Engineer: The target is a MoaD family protein from candidate division MSBL1, possibly one domain of it: MSVEVRFFANFREILGYKEIDVSVGTVRELLERLSDENKELAEKLFKDKEKLELNKSVNIMVNGRSTEHLDGIDTELGEGDTVAVFPPVAGG

The starting design is a 66-residue minibinder: DSEVYVEDLGVVIFRYRIVNGRVYVYYRDRDGEEYVVVFPLPPPPPTRKEIILNAIVEIDKNLERR

Backbone model:
Amino acid sequence: MSVEVRFFANFREILGYKEIDVSVGTVRELLERLSDENKELAEKLFKDKEKLELNKSVNIMVNGRSTEHLDGIDTELGEGDTVAVFPPVAGG
Amino acid sequence: DSEVYVEDLGVVIFRYRIVNGRVYVYYRDRDGEEYVVVFPLPPPPPTRKEIILNAIVEIDKNLERR
Repeated sequence: MSVEVRFFANFREILGYKEIDVSVGTVRELLERLSDENKELAEKLFKDKEKLELNKSVNIMVNGRSTEHLDGIDTELGEGDTVAVFPPVAGG
Repeated sequence: DSEVYVEDLGVVIFRYRIVNGRVYVYYRDRDGEEYVVVFPLPPPPPTRKEIILNAIVEIDKNLERR
């Protein structure tokens, strides 16, 4: 099962790429994978890495919908889903 | 009505409209050239933030195709 994940802003600089395909079943699993693979990314994503507590201004979108309006990090992911990860950005 | 500056992509989003279940987002590049991206309206009720974030994704994809 493959999920496309796209990163924006300084997350691209930290990672050196802008998108990946991963096999995960929930946003929680995605975040665990990212945290294990890149410590600098984990530091920017999380207020509390051990509890997987995101920084408040980080936005995660699943198929165009913020996880705040879904099931949070327990949001289920499936084949063909797209995830977008935004660091804190100034809005209008 | 405020414009949204998307510095990482080098564009300014200056308008969006929702017509027949689709979102039309208008943006301007650094040269002042105007463009539009169109995408399905996110599941209701979409927030302005969700619309803008979706637009950023679509603009990024559009820039890749140049």

How does it sit?

Analyst: All structures and binding effects here are computed, not measured. The binder's helix lays Leu53, Ile56 and Val57 across the target's Phe8, Met61 and Phe86. At one end, binder Lys49 and Glu50 pair with target Glu68 and Arg65. At the other, binder Asp60 and Glu64 meet the target's basic cluster of Arg6, Arg12 and Lys18.

Engineer: True or false: p.Val6Ser/p.Phe39Trp strengthens binding.

Analyst: True, predicted binding improves. Neither strand position steadily touches the target, before or after. Binder Pro44 gains a backbone hydrogen bond to target Arg65, while binder Asn54 loses one to target Gly64, leaving the gain unexplained. This becomes the parent sequence, the best so far, on which candidates are built.

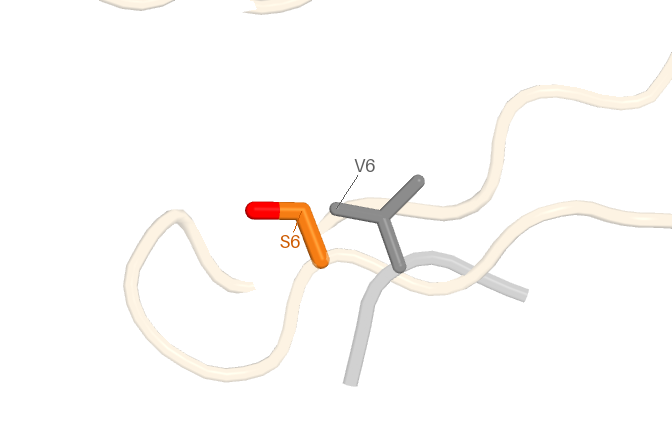
The p.Val6Ser site has no target residue near enough to draw; close-ups show old side chains gray, new ones orange and target residues blue. Throughout, dashed lines are the polar contacts of just the one model drawn; the description keeps to bonds found in a majority of the models.

Engineer: Assuming p.Pro44Arg/p.Asn62Gln were built, would it beat the parent sequence?

Analyst: Most likely yes, by the predictions, so both substitutions stay. Binder Arg44 only grazes target Arg65 and His69, losing proline's backbone bond, while binder Pro42 now rests against Arg65. Binder position 62 makes no steady contact either way. The cause is unclear.

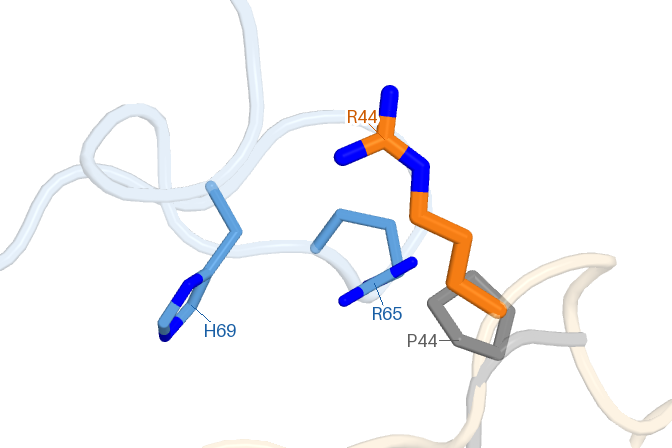
The p.Pro44Arg substitution beside target Arg65 and His69.

Engineer: Judge p.Asp8Glu/p.Glu64Tyr: does binding drop?

Analyst: Yes, predicted binding drops. Binder Glu8 keeps aspartate's hydrogen bond to the target's Ala9 backbone and adds a salt bridge to its Arg12. Binder Tyr64 still touches target Lys18 but gives up the salt bridges to it and Arg6, which may outweigh that addition.

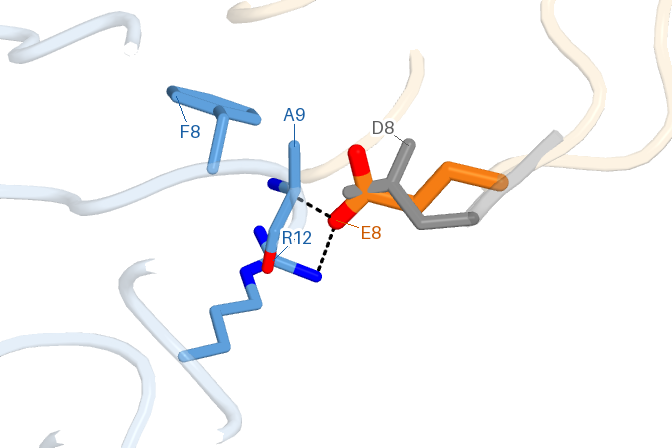
The p.Asp8Glu substitution with target Phe8, Ala9 and Arg12.

Engineer: Characterise the effect of p.Asp8Tyr/p.Lys49Tyr.

Analyst: Unfavourable: computed binding suffers. Binder Tyr8 trades the backbone bond with target Ala9 for a hydrogen bond to target Glu13. Binder Tyr49 still bonds to target Asn59, but lacks lysine's charge. Either substitution could be responsible.

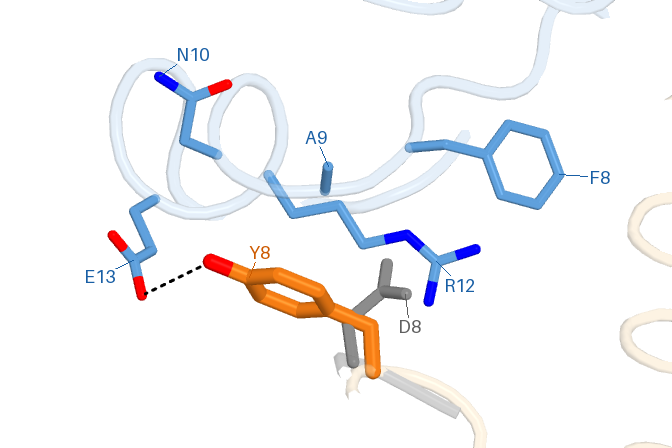
The p.Asp8Tyr substitution near target Ala9, Arg12 and Glu13.

Engineer: Is p.Arg44Gln/p.Glu50Arg/p.Leu53Met harmful or helpful to the complex?

Analyst: Very harmful in the model, with no reliable placement of the binder to inspect. In the parent sequence, Glu50 pairs with target Arg65 and bonds to the target's Ser66 backbone, while Leu53 covers target Asn59, Met61 and Phe86. Arginine facing arginine plausibly repels, though the three substitutions cannot be separated.

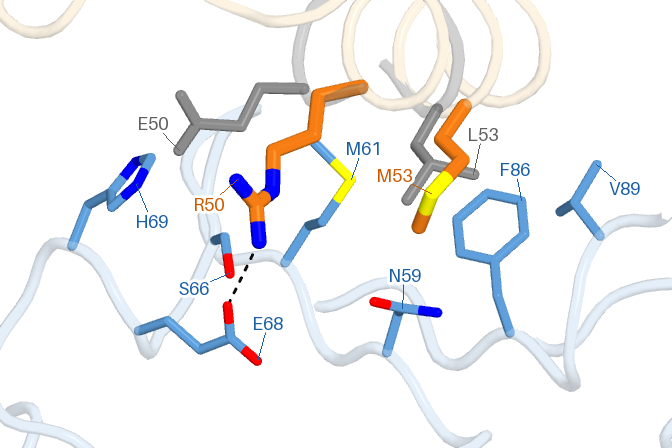
The p.Glu50Arg/p.Leu53Met substitutions with target Asn59, Met61, Ser66 and Phe86.

Engineer: Would ordering p.Pro46Gln/p.Asp60Glu give me a better binder?

Analyst: No, a far worse one is predicted. Binder Gln46 gains a hydrogen bond to the target's Gly64 backbone. Binder Glu60 keeps the salt bridges to the basic cluster but leaves target Phe8, and packing against target Ala9, Arg65 and Lys18 loosens elsewhere. Perhaps the longer acid shifts the helix.

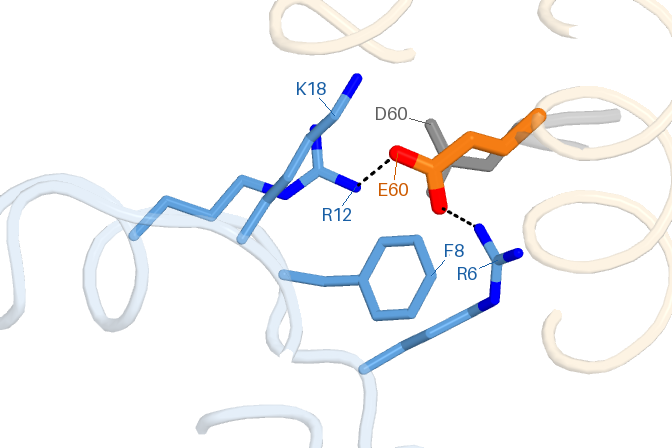
The p.Asp60Glu substitution among target Arg6, Phe8, Arg12 and Lys18.

Engineer: True or false: p.Ser2Leu/p.Glu3Asn strengthens binding.

Analyst: False; predicted binding is essentially unchanged. Neither the old nor the new residues engage the target steadily, and the parent sequence stands.

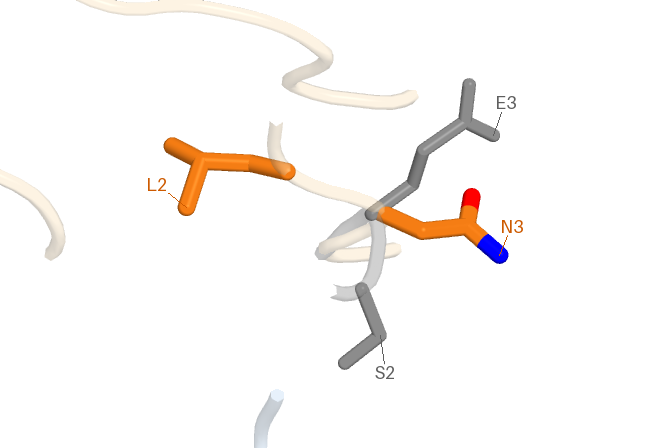
The p.Ser2Leu/p.Glu3Asn substitutions, with the old binder overlaid on the new pose and no target residue near enough to draw.

Engineer: If p.Asp8Glu/p.Glu64Asn were built, would it beat the parent sequence?

Analyst: Probably not; it is expected to fall short. Binder Glu8 again pairs with target Arg12, but binder Asn64 offers only a hydrogen bond to target Lys18 in place of glutamate's salt bridges. That suggests the charge matters, although both neutral replacements came with Glu8.

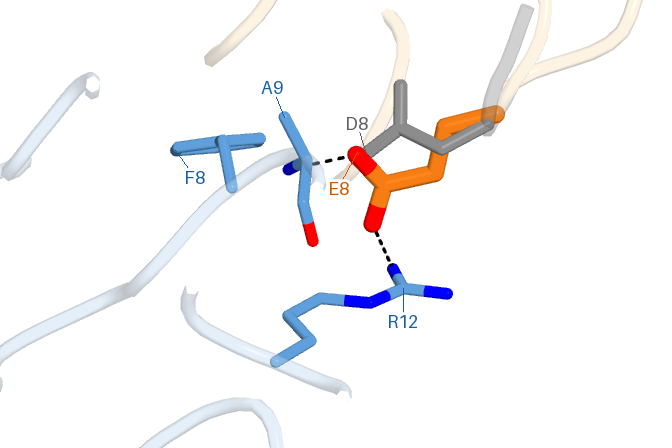
Target Phe8, Ala9 and Arg12 around the p.Asp8Glu substitution.

Engineer: Judge p.Asp8Ser/p.Glu50Asp: does binding drop?

Analyst: Yes, it drops in the model. Binder Ser8 loses the bond to target Ala9. Binder Asp50 hydrogen-bonds to target His69, but lacks glutamate's hold on target Met61, Arg65 and Ser66. The charge is the same, so reach may matter there.

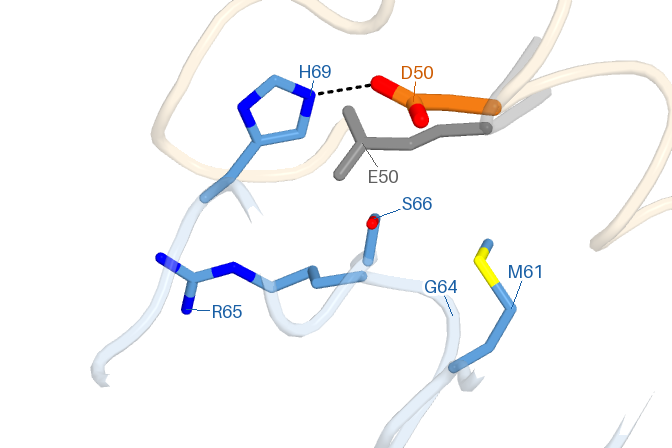
The p.Glu50Asp substitution with target Met61, Arg65, Ser66 and His69.

Engineer: How would you characterise p.Glu3Lys/p.Val57Met?

Analyst: Unfavourable: predicted binding suffers. Binder position 3 stays out of the interface. Binder Met57 keeps target Phe8 but exchanges Phe86 for the target's Thr82 and Ala84. Compact valine may fit the aromatic patch better than flexible methionine.

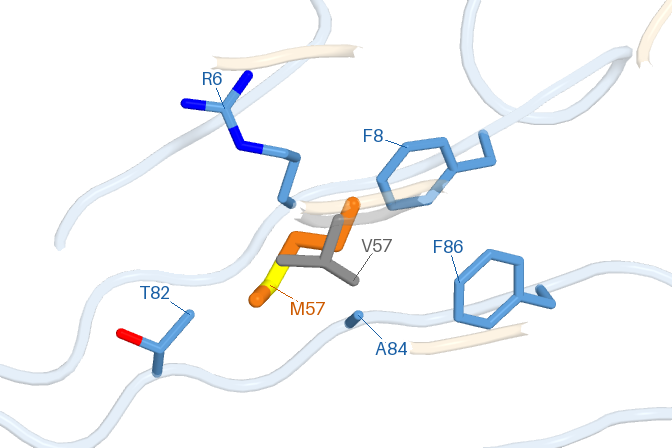
The p.Val57Met substitution near target Phe8, Thr82, Ala84 and Phe86.

Engineer: Does p.Pro45Glu/p.Asn54Ser harm or help the complex?

Analyst: It is predicted to harm it. Binder Glu45 loses proline's faint touch on target Arg65, and binder Ser54 merely brushes target Met61 and Gly64, where asparagine sat against Gly64. Poorer packing or a floppier loop could explain it.

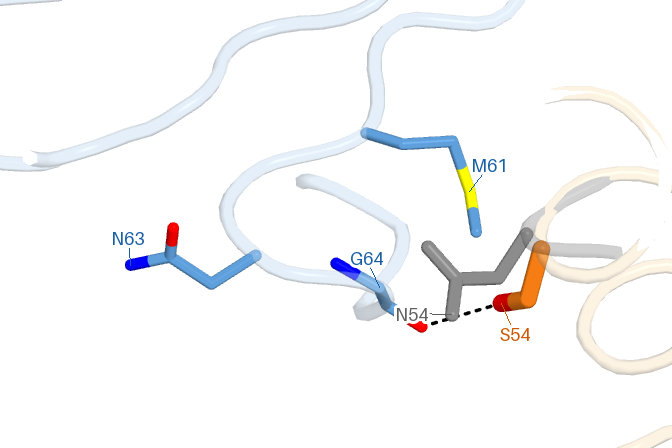
The p.Asn54Ser substitution beside target Met61, Asn63 and Gly64.

Engineer: Would ordering p.Asp1His/p.Ile56Leu/p.Lys61Arg give me a better binder than I have now?

Analyst: Yes, a better one is predicted, and all three enter the parent sequence. Binder Arg61 keeps lysine's hydrogen bond to target Thr82 and adds a salt bridge to target Glu4, despite the target's Arg6 nearby. Binder Leu56 covers target Phe8 and Phe86 as isoleucine did, and binder position 1 remains unengaged. The new bridge is a plausible but unisolated cause.

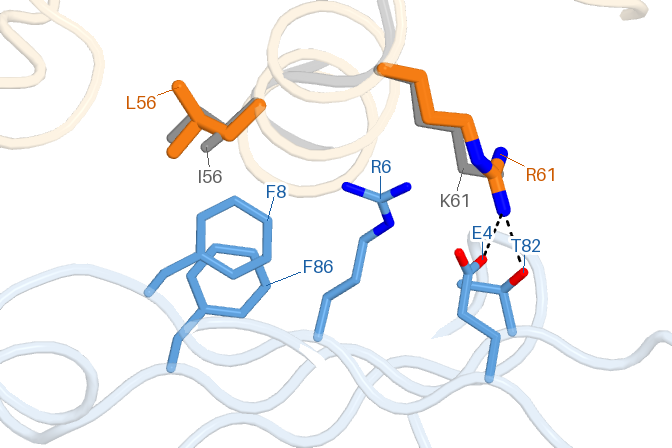
The p.Ile56Leu/p.Lys61Arg substitutions with target Glu4, Arg6, Phe8, Thr82 and Phe86.

Engineer: True or false: p.Pro42Tyr/p.Pro46Glu strengthens binding.

Analyst: False; computed binding gets weaker. Binder Tyr42 leans on target Arg65 more than proline did, and binder position 46 has no steady contact either way. The contacts don't explain the loss; the prolines may brace the loop.

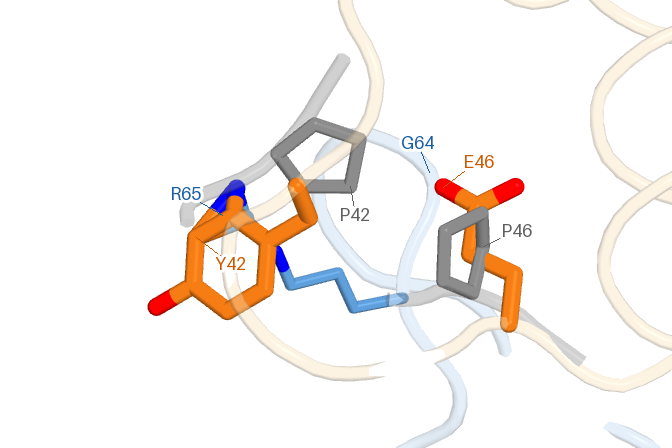
The p.Pro42Tyr/p.Pro46Glu substitutions near target Gly64 and Arg65.

Engineer: Assuming p.Glu50Arg/p.Leu53Tyr were built, would it beat the parent sequence?

Analyst: Probably not; it is predicted to fall far short, and no trustworthy binding arrangement emerges. It removes the acid that paired with target Arg65 and puts a bulky ring where leucine met target Met61 and Phe86. Both candidates with binder Arg50 also replace Leu53, so the blame cannot be divided.

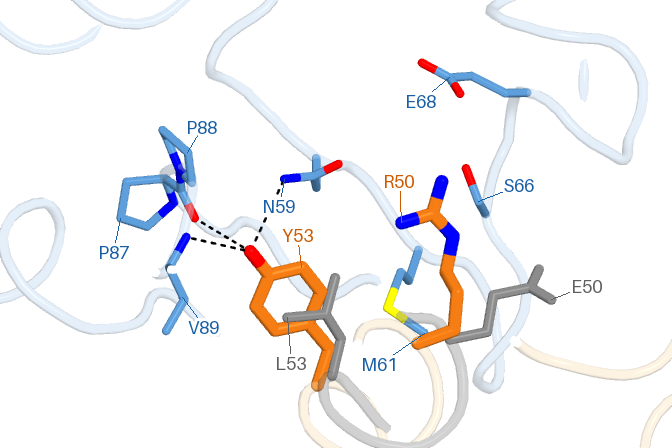
The p.Glu50Arg/p.Leu53Tyr substitutions with target Asn59, Met61, Ser66 and Glu68.

Engineer: Judge p.Arg44Glu/p.Glu64Trp: does binding drop?

Analyst: Yes, modelled binding drops. Binder Glu44 gains a salt bridge to target Arg65, but binder Trp64 loses those to target Arg6 and Lys18, and binder Leu56 slips off target Phe8. This again suggests that touching Lys18 is no substitute for matching its charge.

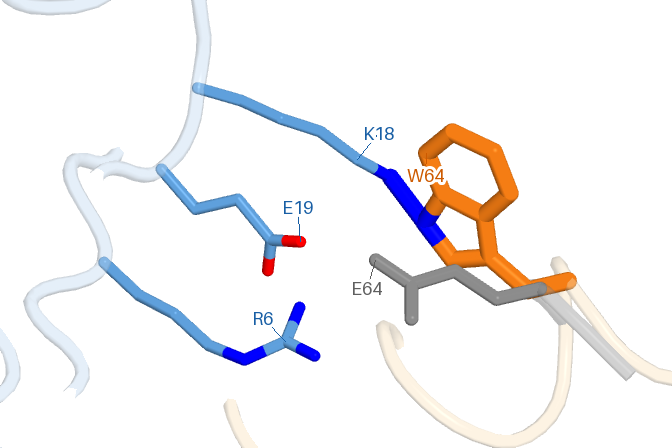
The p.Glu64Trp substitution beside target Arg6, Lys18 and Glu19.

Engineer: Characterise the effect of p.Ser2Leu/p.Asn54Trp.

Analyst: Favourable: predicted binding improves, and both are kept. Where asparagine rested only on target Gly64, binder Trp54 spreads its broad ring over target Met61, Val62, Asn63, Gly64 and Thr82. Binder Leu2 has no steady contact and appeared earlier in a neutral candidate, so tryptophan is the likelier contributor.

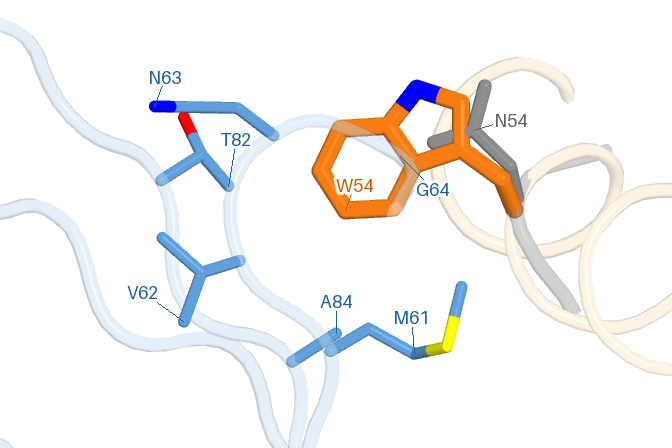
The p.Asn54Trp substitution with target Met61, Val62, Asn63, Gly64 and Thr82.

Engineer: Is p.Asp60Phe/p.Arg61Gln harmful or helpful?

Analyst: Strongly harmful, by prediction. Binder Phe60 lies against target Arg6, Phe8 and Lys18 but cannot form aspartate's salt bridges. Binder Gln61 loses target Glu4 and Thr82, and binder Lys49 lets go of target Asn59 and Glu68. Losing the charge pairs probably unsettles the whole helix.

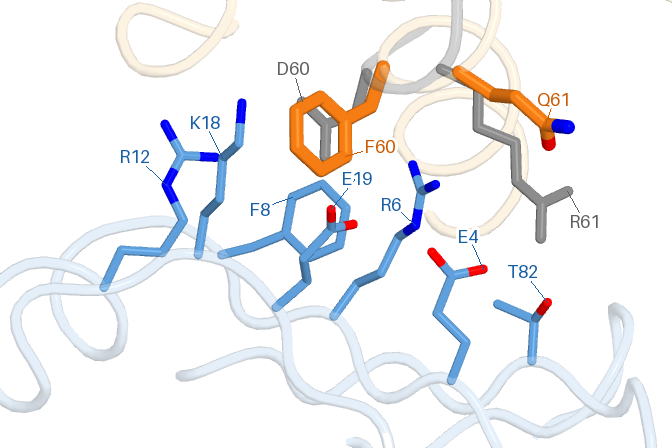
The p.Asp60Phe/p.Arg61Gln substitutions among target Glu4, Arg6, Phe8, Arg12, Lys18 and Thr82.

Engineer: Which design comes out best?

Analyst: The one carrying p.Asp1His/p.Ser2Leu/p.Val6Ser/p.Phe39Trp/p.Pro44Arg/p.Asn54Trp/p.Ile56Leu/p.Lys61Arg/p.Asn62Gln. It is predicted to bind far better than the start, with a confidently modelled interface: HLEVYSEDLGVVIFRYRIVNGRVYVYYRDRDGEEYVVVWPLPPRPPTRKEIILWALVEIDRQLERR

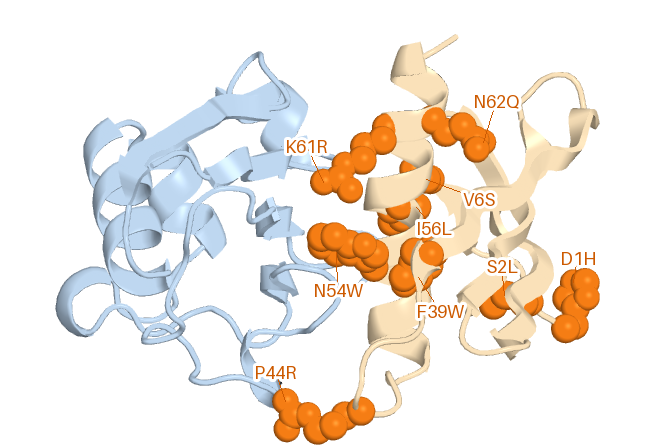
The final complex, with the target pale blue, the binder pale orange and side chains that differ from the start as orange spheres.

Engineer: What does this target want from a binder?

Analyst: The predictions favour a helix with a hydrophobic middle and charged ends. In the middle, the binder's aliphatic Leu53, Leu56 and Val57 cover target Phe8, Met61 and Phe86, while a large aromatic, Trp54, lies along target residues 61 to 64.

At one end, binder Glu50 supplies a long acid for target Arg65 and Ser66, and binder Lys49 a positive charge for target Glu68. At the other, the binder's short Asp60 and longer Glu64 answer the basic cluster, and its Arg61 reaches target Glu4. From a loop, binder Asp8 holds target Ala9 and Arg12.

Because substitutions came in groups, single-position lessons are inferences. Still, the predictions disfavour neutralising or reversing those acids, changing their length at binder positions 50 and 60, shrinking 54, lengthening 57, or replacing Leu53 or the prolines at 42, 45 and 46.